User: The target is a bacterial triosephosphate isomerase: MRRPLLVANWKMHKDRGEARVYADALRDALTDPELGAGEIVIAPPFTALETLAAALVGSPIALGAQDVSPEAEGAHTGEVSAPMLADLGCKYCIVGHSERRGQHGETSAQVSAKAGALLKAGLRPILCVGETQAQRAAGKTAEIVAEQLQVSLPRIDPPAAGNLVVAYEPIWAIGTGVTATPEQAQEVHALLRKHLRTVFGAEAEKVRLQYGGSVGPGNIQALMSQPDIDGALIGNASLTPETFGQIIANSYLENTSP

The starting binder is a nanobody, numbered sequentially along its chain: QVQLQESGGGLVQAGGSLRLSCAASGRVSRAIIMGWFRQAPGKEREFVTAIAMAFDASNYADSVKGRFTISRDNAKNTAYLQMNSLKPEDTAVYYCAGKSLGTRRGMSNYRYWGQGTQVTVSS

Predicted starting complex, target first:
């Protein structure tokens, strides 16, 4: 079975002091790393990475970044490289997030280069794909997410496929309170798994697939009961340790119905 | 090492109420999920309810929703199960169980178990 992965994508929230308070609260609640079967990640703005790295020492909570340069170093003013993130102790990094694709013109080819740089530095890319509302209404979801995945994938030898995470972001469901049903999300997750099998064969079963639409305490259990939903990339509901903790808890509580 | 001790079982008429307690002792982590399973005669043990003690997050089997409420007292490392509107089909041995948060779902993944307390609901 794949290890569950829950990622708090803070987006552009929190200064260093707020990050430390949050980290202390969540760390104190998650004190048994030897018994956990899943992974919990916080992805803060770059400005809070070092503060979180220090606050999370000795805890099962991993650090992630929200973006990366495809370049290892050089004249790239304002960018942060994968080796810099590795030096800070990051284990994960989000690439190709819908906000970057939409607001910054990030292409699937650029996402592929970023993911490759992360893998070379020993980090795990969280590679985001997803269709717009218009594309879904036109019946194009399967075509769009498959193309995005195909072009965004970096070169990975099949035995290393488990170092890749893919997040499905139905763009119409991000931050809106409107979200895919578990069945709708699973349909696309199963499609993504199928495409990964064409690349990695049986090793595709190691790739964790996250749902990145609107996720909260009330829907995480039903989502993660689906066979190809291995966790979530969580935005607004991750901004307090209480609500994120409830999402974590509900992902491990027993199913409520057969 | 965690030890769980249930209390509060007994005999009650249909429509009545009972409150069960489960006290955890030993090296109790705040990252514990505590829950209740039950086993009626001739039936398999089944999930009733659980609570994540650190986050006060809980869920319920459909058969008990609206009638049963789980709550916690972290100062006492105790979970409570308030059982209202009891029915004869609620008759069972009720077991408190515990697992670390982050442990996969499934009864077999609960590491700590109480001895059980009998609840009998007469018609």
């Amino acid at each position: 079975m794949r290890r569950p992965l829950l990622v708090a994508n803070w987006k552009m929230h929190k200064d260093r002091g707020e990050a430390r308070v949050y980290a202390d609260a969540l760390r104190d609640a998650l004190t048994d790393p030897e018994l956990g079967a899943g992974e919990i990640v916080i992805a803060p703005p770059f400005t809070a990475l070092e503060t979180l790295a220090a606050a999370l020492v000795g805890s099962p909570i991993a650090l992630g970044a929200q973006d990366v340069s495809p370049e290892a170093e050089g004249a790239h003013t304002g960018e942060v490289s994968a080796p810099m993130l590795a030096d800070l102790g990051c284990k994960y990094c989000i690439v190709g997030h819908s906000e970057r694709r939409g607001q910054h013109g990030e292409t699937s080819a650029q996402v592929s280069a970023k993911a490759g740089a992360l893998l070379k530095a020993g980090l795990r890319p969280i590679l985001c794909v997803g269709e717009t509302q218009a594309q879904r209404a036109a019946g194009k979801t399967a075509e769009i997410v498959a193309e995005q995945l195909q072009v965004s994938l970096p070169r990975i030898d099949p035995p290393a496929a488990g170092n890749l995470v893919v997040a499905y972001e139905p763009i119409w469901a991000i931050g809106t309170g409107v979200t895919a049903t578990p069945e709708q999300a699973q349909e696309v997750h199963a499609l993504l798994r199928k495409h990964l099998r064409t690349v990695f064969g049986a090793e595709a079963e190691k790739v964790r697939l996250q749902y990145g639409g609107s996720v909260g305490p009330g829907n995480i259990q039903a989502l993660m009961s689906q066979p190809d939903i291995d966790g979530a990339l969580i935005g607004n509901a991750s901004l307090t340790p209480e609500t994120f903790g409830q999402i974590i808890a509900n992902s491990y509580l027993e199913n409520t119905s057969p | 090492q965690v030890q769980l001790q249930e209390s509060g079982g007994g005999l009650v008429q249909a429509g009545g109420s009972l409150r069960l307690s489960c006290a955890a002792s030993g090296r109790v982590s705040r990252a514990i999920i505590m829950g209740w399973f039950r086993q009626a005669p001739g039936k398999e043990r089944e999930f009733v309810t659980a609570i994540a003690m650190a986050f006060d997050a809980s869920n319920y089997a459909d058969s008990v929703k609206g009638r049963f409420t789980i709550s916690r007292d972290n100062a006492k490392n105790t979970a409570y199960l308030q059982m209202n509107s009891l029915k004869p089909e609620d008759t069972a041995v009720y077991y408190c169980a515990g697992k670390s948060l982050g442990t996969r779902r499934g009864m077999s993944n609960y590491r700590y178990w109480g001895q059980g307390t009998q609840v009998t609901v007469s018609s």

Model: Every structure and outcome here is a model's prediction, untested by experiment.

User: What happens with A31S, K99R and R105K together?

Model: In CDR1, Ala31 only grazes the target's Ala29 and Leu30. In CDR3, Lys99 forms a salt bridge with the target's Glu254 and hydrogen-bonds to its Tyr252 backbone, while Arg105 reaches the target's Gln221, Ser225 and the stretch from Asn250 to Asn255.

Predicted binding is stronger, so this variant becomes the template for further swaps. Ser31 hydrogen-bonds to the target's backbone at Ala29, Thr31 and Asp32, Arg99 preserves the lysine's interactions, and Lys105 covers a shorter stretch, Tyr252 to Asn255. The serine's new bonds may help, but no swap can be credited individually.

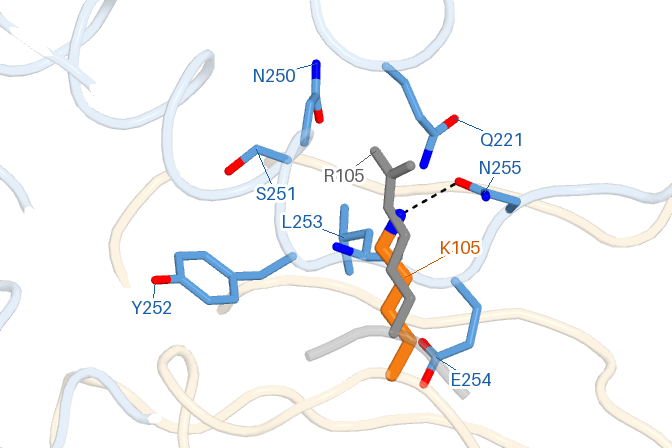
R105K beside target residues Gln221 and Asn250 to Asn255, with the old side chain gray, the new one orange and the target blue. In every panel, a dashed line is a polar contact in that particular model; the text goes by what most predictions agree on, which may be fewer bonds.

User: What about S100E?

Model: Ser100, in CDR3, hydrogen-bonds to the target's Asp32. Predicted binding is essentially unchanged, and the template stays. Glu100 puts a negative charge near that aspartate, which would ordinarily be unfavorable; perhaps its flexible side chain lets water screen the repulsion.

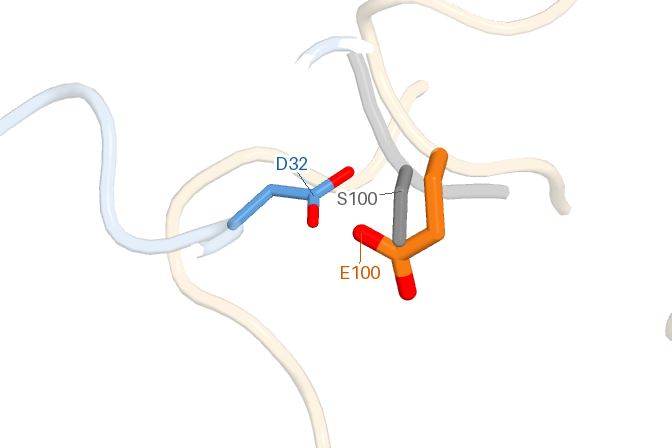
S100E beside the target's Asp32.

User: How do A52M, S100Y and K105R fare together?

Model: Ala52, in CDR2, lightly contacts the target's Ala249 and Leu253. Ser100 bonds to Asp32, and Lys105 lies along the target's Tyr252 to Asn255. The result is a large predicted loss, and the variant is dropped. It yields no reliable bound structure, so contacts cannot explain the result. Each swap adds bulk, making crowding one possibility.

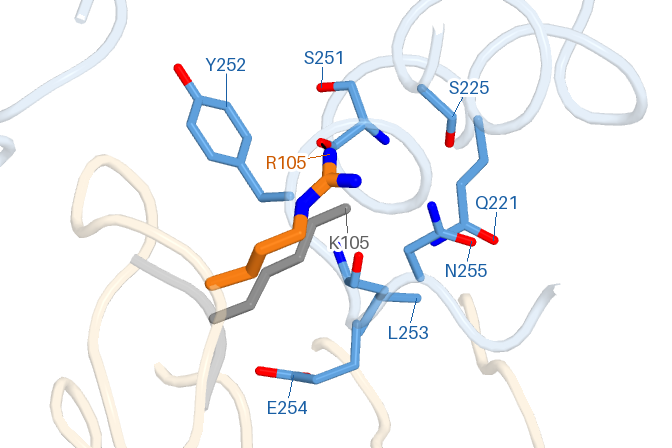
K105R with the target's Gln221, Ser225 and Ser251 to Asn255.

User: What does L101Y do?

Model: Leu101, in CDR3, rests against the target's Ala249 and Tyr252. With tyrosine, predicted binding is much weaker, so leucine stays. Tyr101 keeps those neighbors and also reaches Leu30 and Ile248, while the binder's Lys105 loses its bond to Asn255. Touching more is not necessarily fitting better: a rigid ring with a polar tip may sit poorly on this largely nonpolar patch.

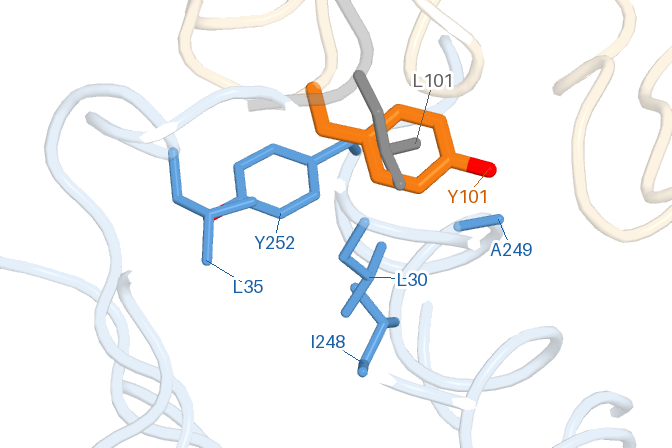
L101Y among the target's Leu30, Leu35, Ile248, Ala249 and Tyr252.

User: And A50I, F55Y and D56E in combination?

Model: All lie in CDR2. Ala50 skims the target's Leu253 and Glu254, and Asp56 skims its Gln246. Phe55 nestles between target helices, against Leu26, Ala29, Leu30, Gly245, Gln246 and Ala249.

This variant brings a predicted loss and is set aside. Ile50 makes fuller contact with Leu253 and Glu254, and Glu56 remains peripheral, but Tyr55 loses Leu26, Leu30 and Ala249. Its hydroxyl may be unwelcome in that hydrophobic site, though the other swaps could contribute.

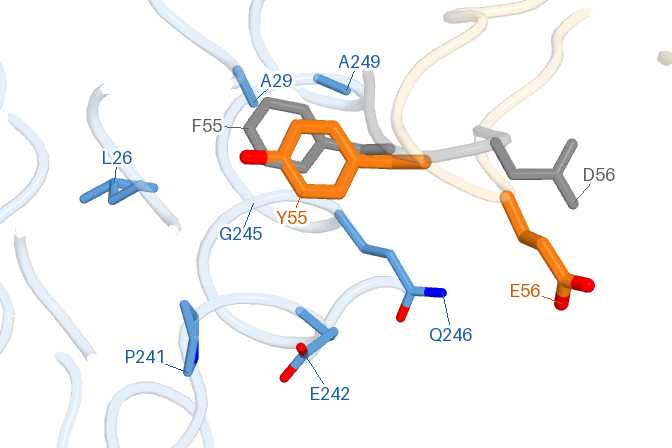
F55Y and D56E near the target's Leu26, Ala29, Glu242, Gly245, Gln246 and Ala249.

User: How does I51V compare with the template?

Model: Ile51, in CDR2, has only marginal contact with the target's Leu253. There is no appreciable predicted change, and isoleucine is retained. Val51 is just as remote, so trimming a carbon here probably matters little to the interface.

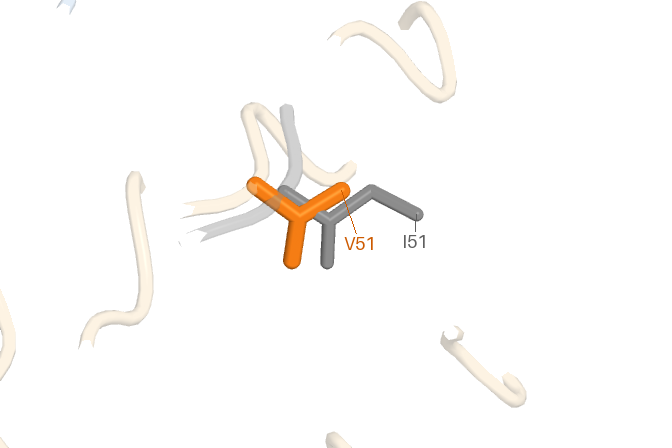
I51V, with no target residue close enough to be drawn.

User: What comes of R30L, R99N and R104G?

Model: Arg30, in CDR1, brushes the target's Asp28, Ala29 and Thr31, and Arg104, in CDR3, brushes its Ala37. Arg99 pairs with Glu254 and bonds to the Tyr252 backbone. Predicted binding is far weaker, so the template stands. The variant cannot be placed on the target with confidence. Losing the salt bridge is a plausible cause, but every swap here removes a positive charge, and their effects cannot be separated.

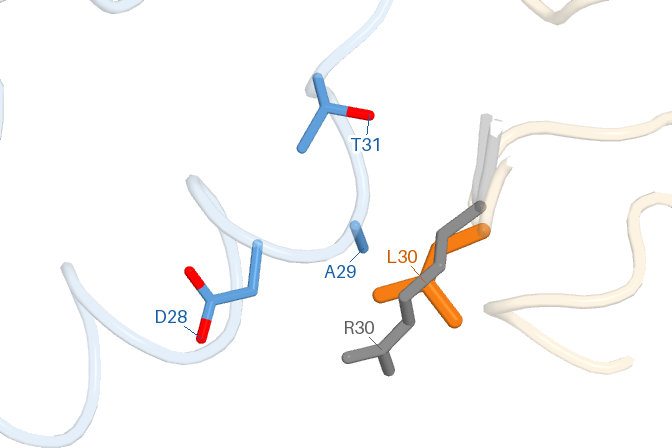
R30L near the target's Asp28, Ala29 and Thr31.

User: What about R99S alone?

Model: This replaces the arginine that engages the target's Glu254 and Tyr252 backbone. A large predicted loss follows, and Arg99 stays. Again no dependable bound structure emerges. Lysine and arginine both make these interactions, whereas serine is short and neutral, so the position probably needs reach and positive charge. The same need could account for the loss in the variant containing Asn99.

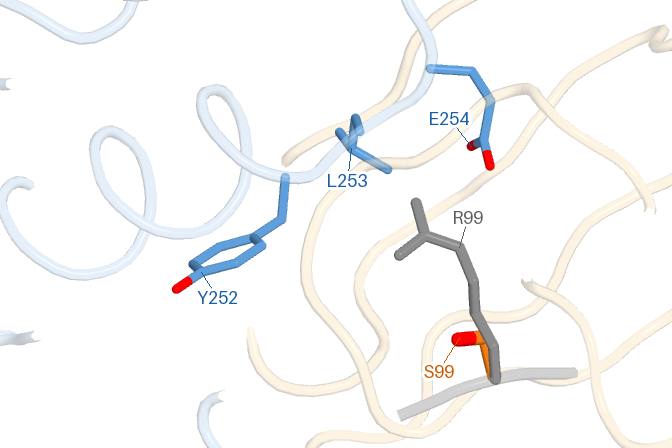
R99S overlaid on the template's pose, with the target's Tyr252, Leu253 and Glu254.

User: What is the effect of A57N?

Model: Ala57, in CDR2, sits against the target's Gln246. Predicted binding holds about level, and the swap is not adopted. Asn57 hydrogen-bonds to Asn250 and the Gln246 backbone and touches Ala249, but the binder's Phe55 loses contact with Leu26 and Gln246. The new bonds may simply be offset by poorer packing nearby.

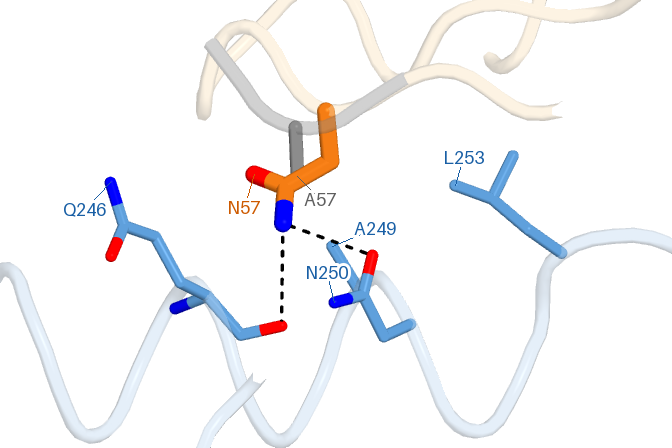
A57N with the target's Gln246, Ala249, Asn250 and Leu253.

User: How does Y110R turn out?

Model: Tyr110, in CDR3, lies against the target's Glu254 and hydrogen-bonds to it. Arginine makes predicted binding much weaker, so tyrosine remains. No trustworthy bound structure is available to show why. Although arginine could in principle pair with glutamate, the binder's Arg99 already does so, and the tyrosine ring may provide support that another flexible, positive side chain cannot.

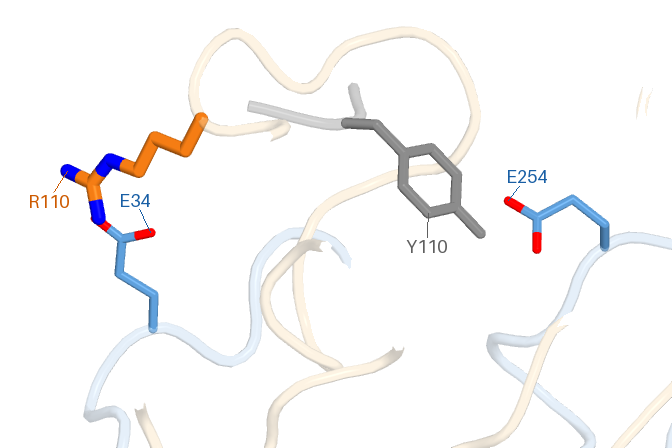
Y110R overlaid on the template's pose, with the target's Glu34 and Glu254.

User: And G102L?

Model: Gly102, in CDR3, shares a backbone hydrogen bond with the target's Ala37. The swap gives a predicted gain and joins the template. That bond disappears, but Leu102 now settles against the target's Ile40, Pro60 and Tyr252. It probably buries nonpolar surface that glycine, lacking a side chain, cannot cover.

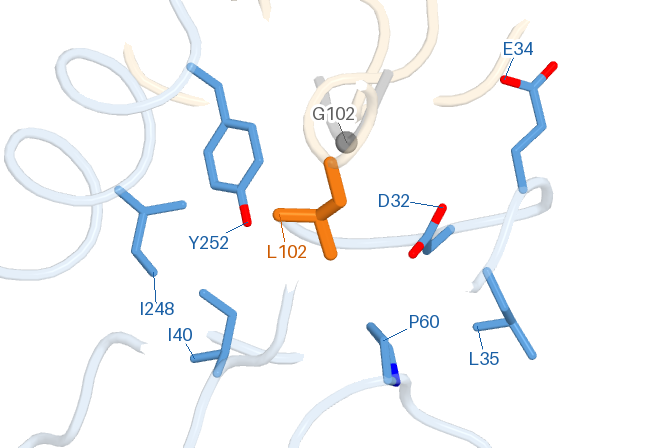
G102L among target residues including Leu35, Ile40, Pro60, Ile248 and Tyr252.

User: What happens with T103I?

Model: Thr103, in CDR3, only just reaches the target's Glu34, Ala37 and Tyr252. Predicted binding is weaker, and the template keeps threonine. Ile103 makes only glancing contact with Glu34, Gly36 and Tyr252. A larger, nonpolar side chain may be ill suited to this spot beside a charged residue, where it finds little to bury itself against.

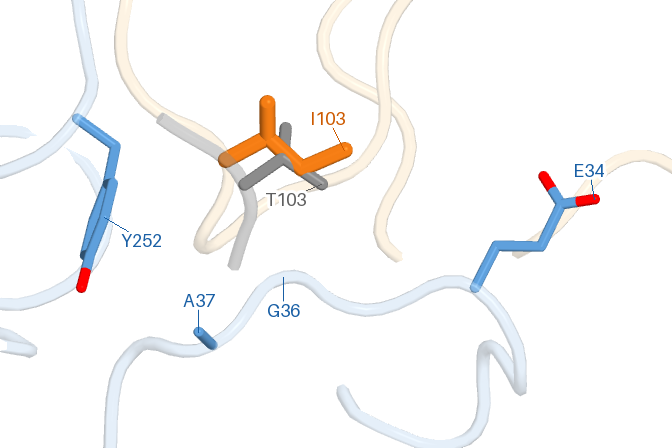
T103I near the target's Glu34, Gly36, Ala37 and Tyr252.

User: What about K105R by itself?

Model: Lys105 lies along the target's Tyr252 to Glu254, hydrogen-bonding to Asn255 and the backbone of Ser251 and Leu253. The prediction is practically unchanged, so lysine stays. Arg105 makes the same hydrogen bonds, suggesting that either long, positive side chain serves. The earlier loss with A52M and S100Y therefore more likely comes from one or both of those swaps, although the template has since changed.

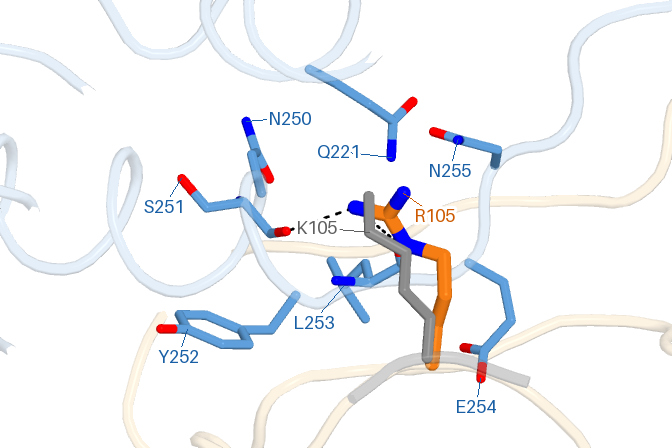
K105R beside the target's Gln221 and Asn250 to Asn255.

User: How does T103S do?

Model: Thr103 has only faint contact with the target's Glu34, Ala37 and Tyr252. Serine produces a predicted gain and is carried forward. Ser103 fits against Glu34, as does the binder's Ser100, while Leu102 trades the target's Ile40 for Leu30. Removing a methyl group may let the loop settle more closely, consistent with the predicted loss for bulkier isoleucine.

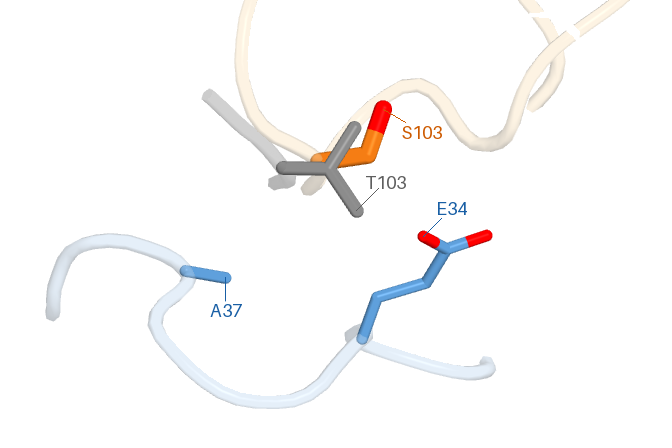
T103S with the target's Glu34 and Ala37.

User: Which design comes out best overall?

Model: The template carrying A31S, K99R, G102L, T103S and R105K has much stronger predicted binding than the start, with a confidently modelled interface.

Its sequence is: QVQLQESGGGLVQAGGSLRLSCAASGRVSRSIIMGWFRQAPGKEREFVTAIAMAFDASNYADSVKGRFTISRDNAKNTAYLQMNSLKPEDTAVYYCAGRSLLSRKGMSNYRYWGQGTQVTVSS

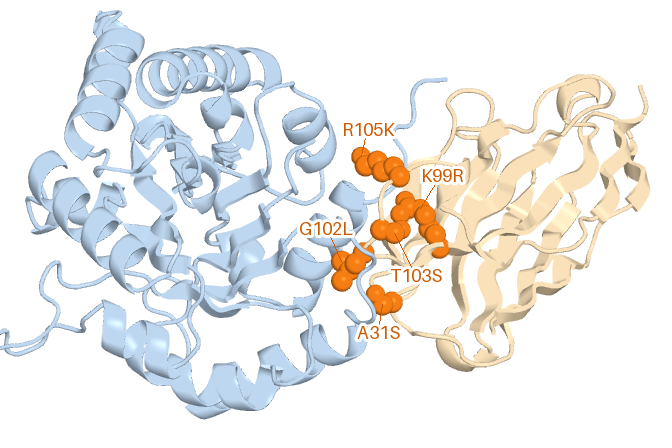
The final complex, with the target pale blue, the binder pale orange and side chains that differ from the start as orange spheres.

User: What does this target want from a binder?

Model: The predictions favor polar anchoring along the target's Ser251 to Asn255. On the binder, that means a long, positive residue at 99 and tyrosine at 110, both engaging Glu254, with lysine or arginine at 105 bonding to the target's backbone.

They also favor well-fitted hydrophobic side chains: Leu101 against the target's Ala249, Leu102 against its Leu30, Pro33, Pro60 and Tyr252, and probably Phe55 between its helices. Small, polar serine suits position 103 beside the target's Glu34, and may help at 31 by bonding to the target's backbone.

The predictions argue against a short, neutral residue at 99, tyrosine at 101, isoleucine at 103 and arginine at 110. Tyrosine at 55 and extra bulk at 52 or 100 are also suspect, though those losses come only from combined swaps.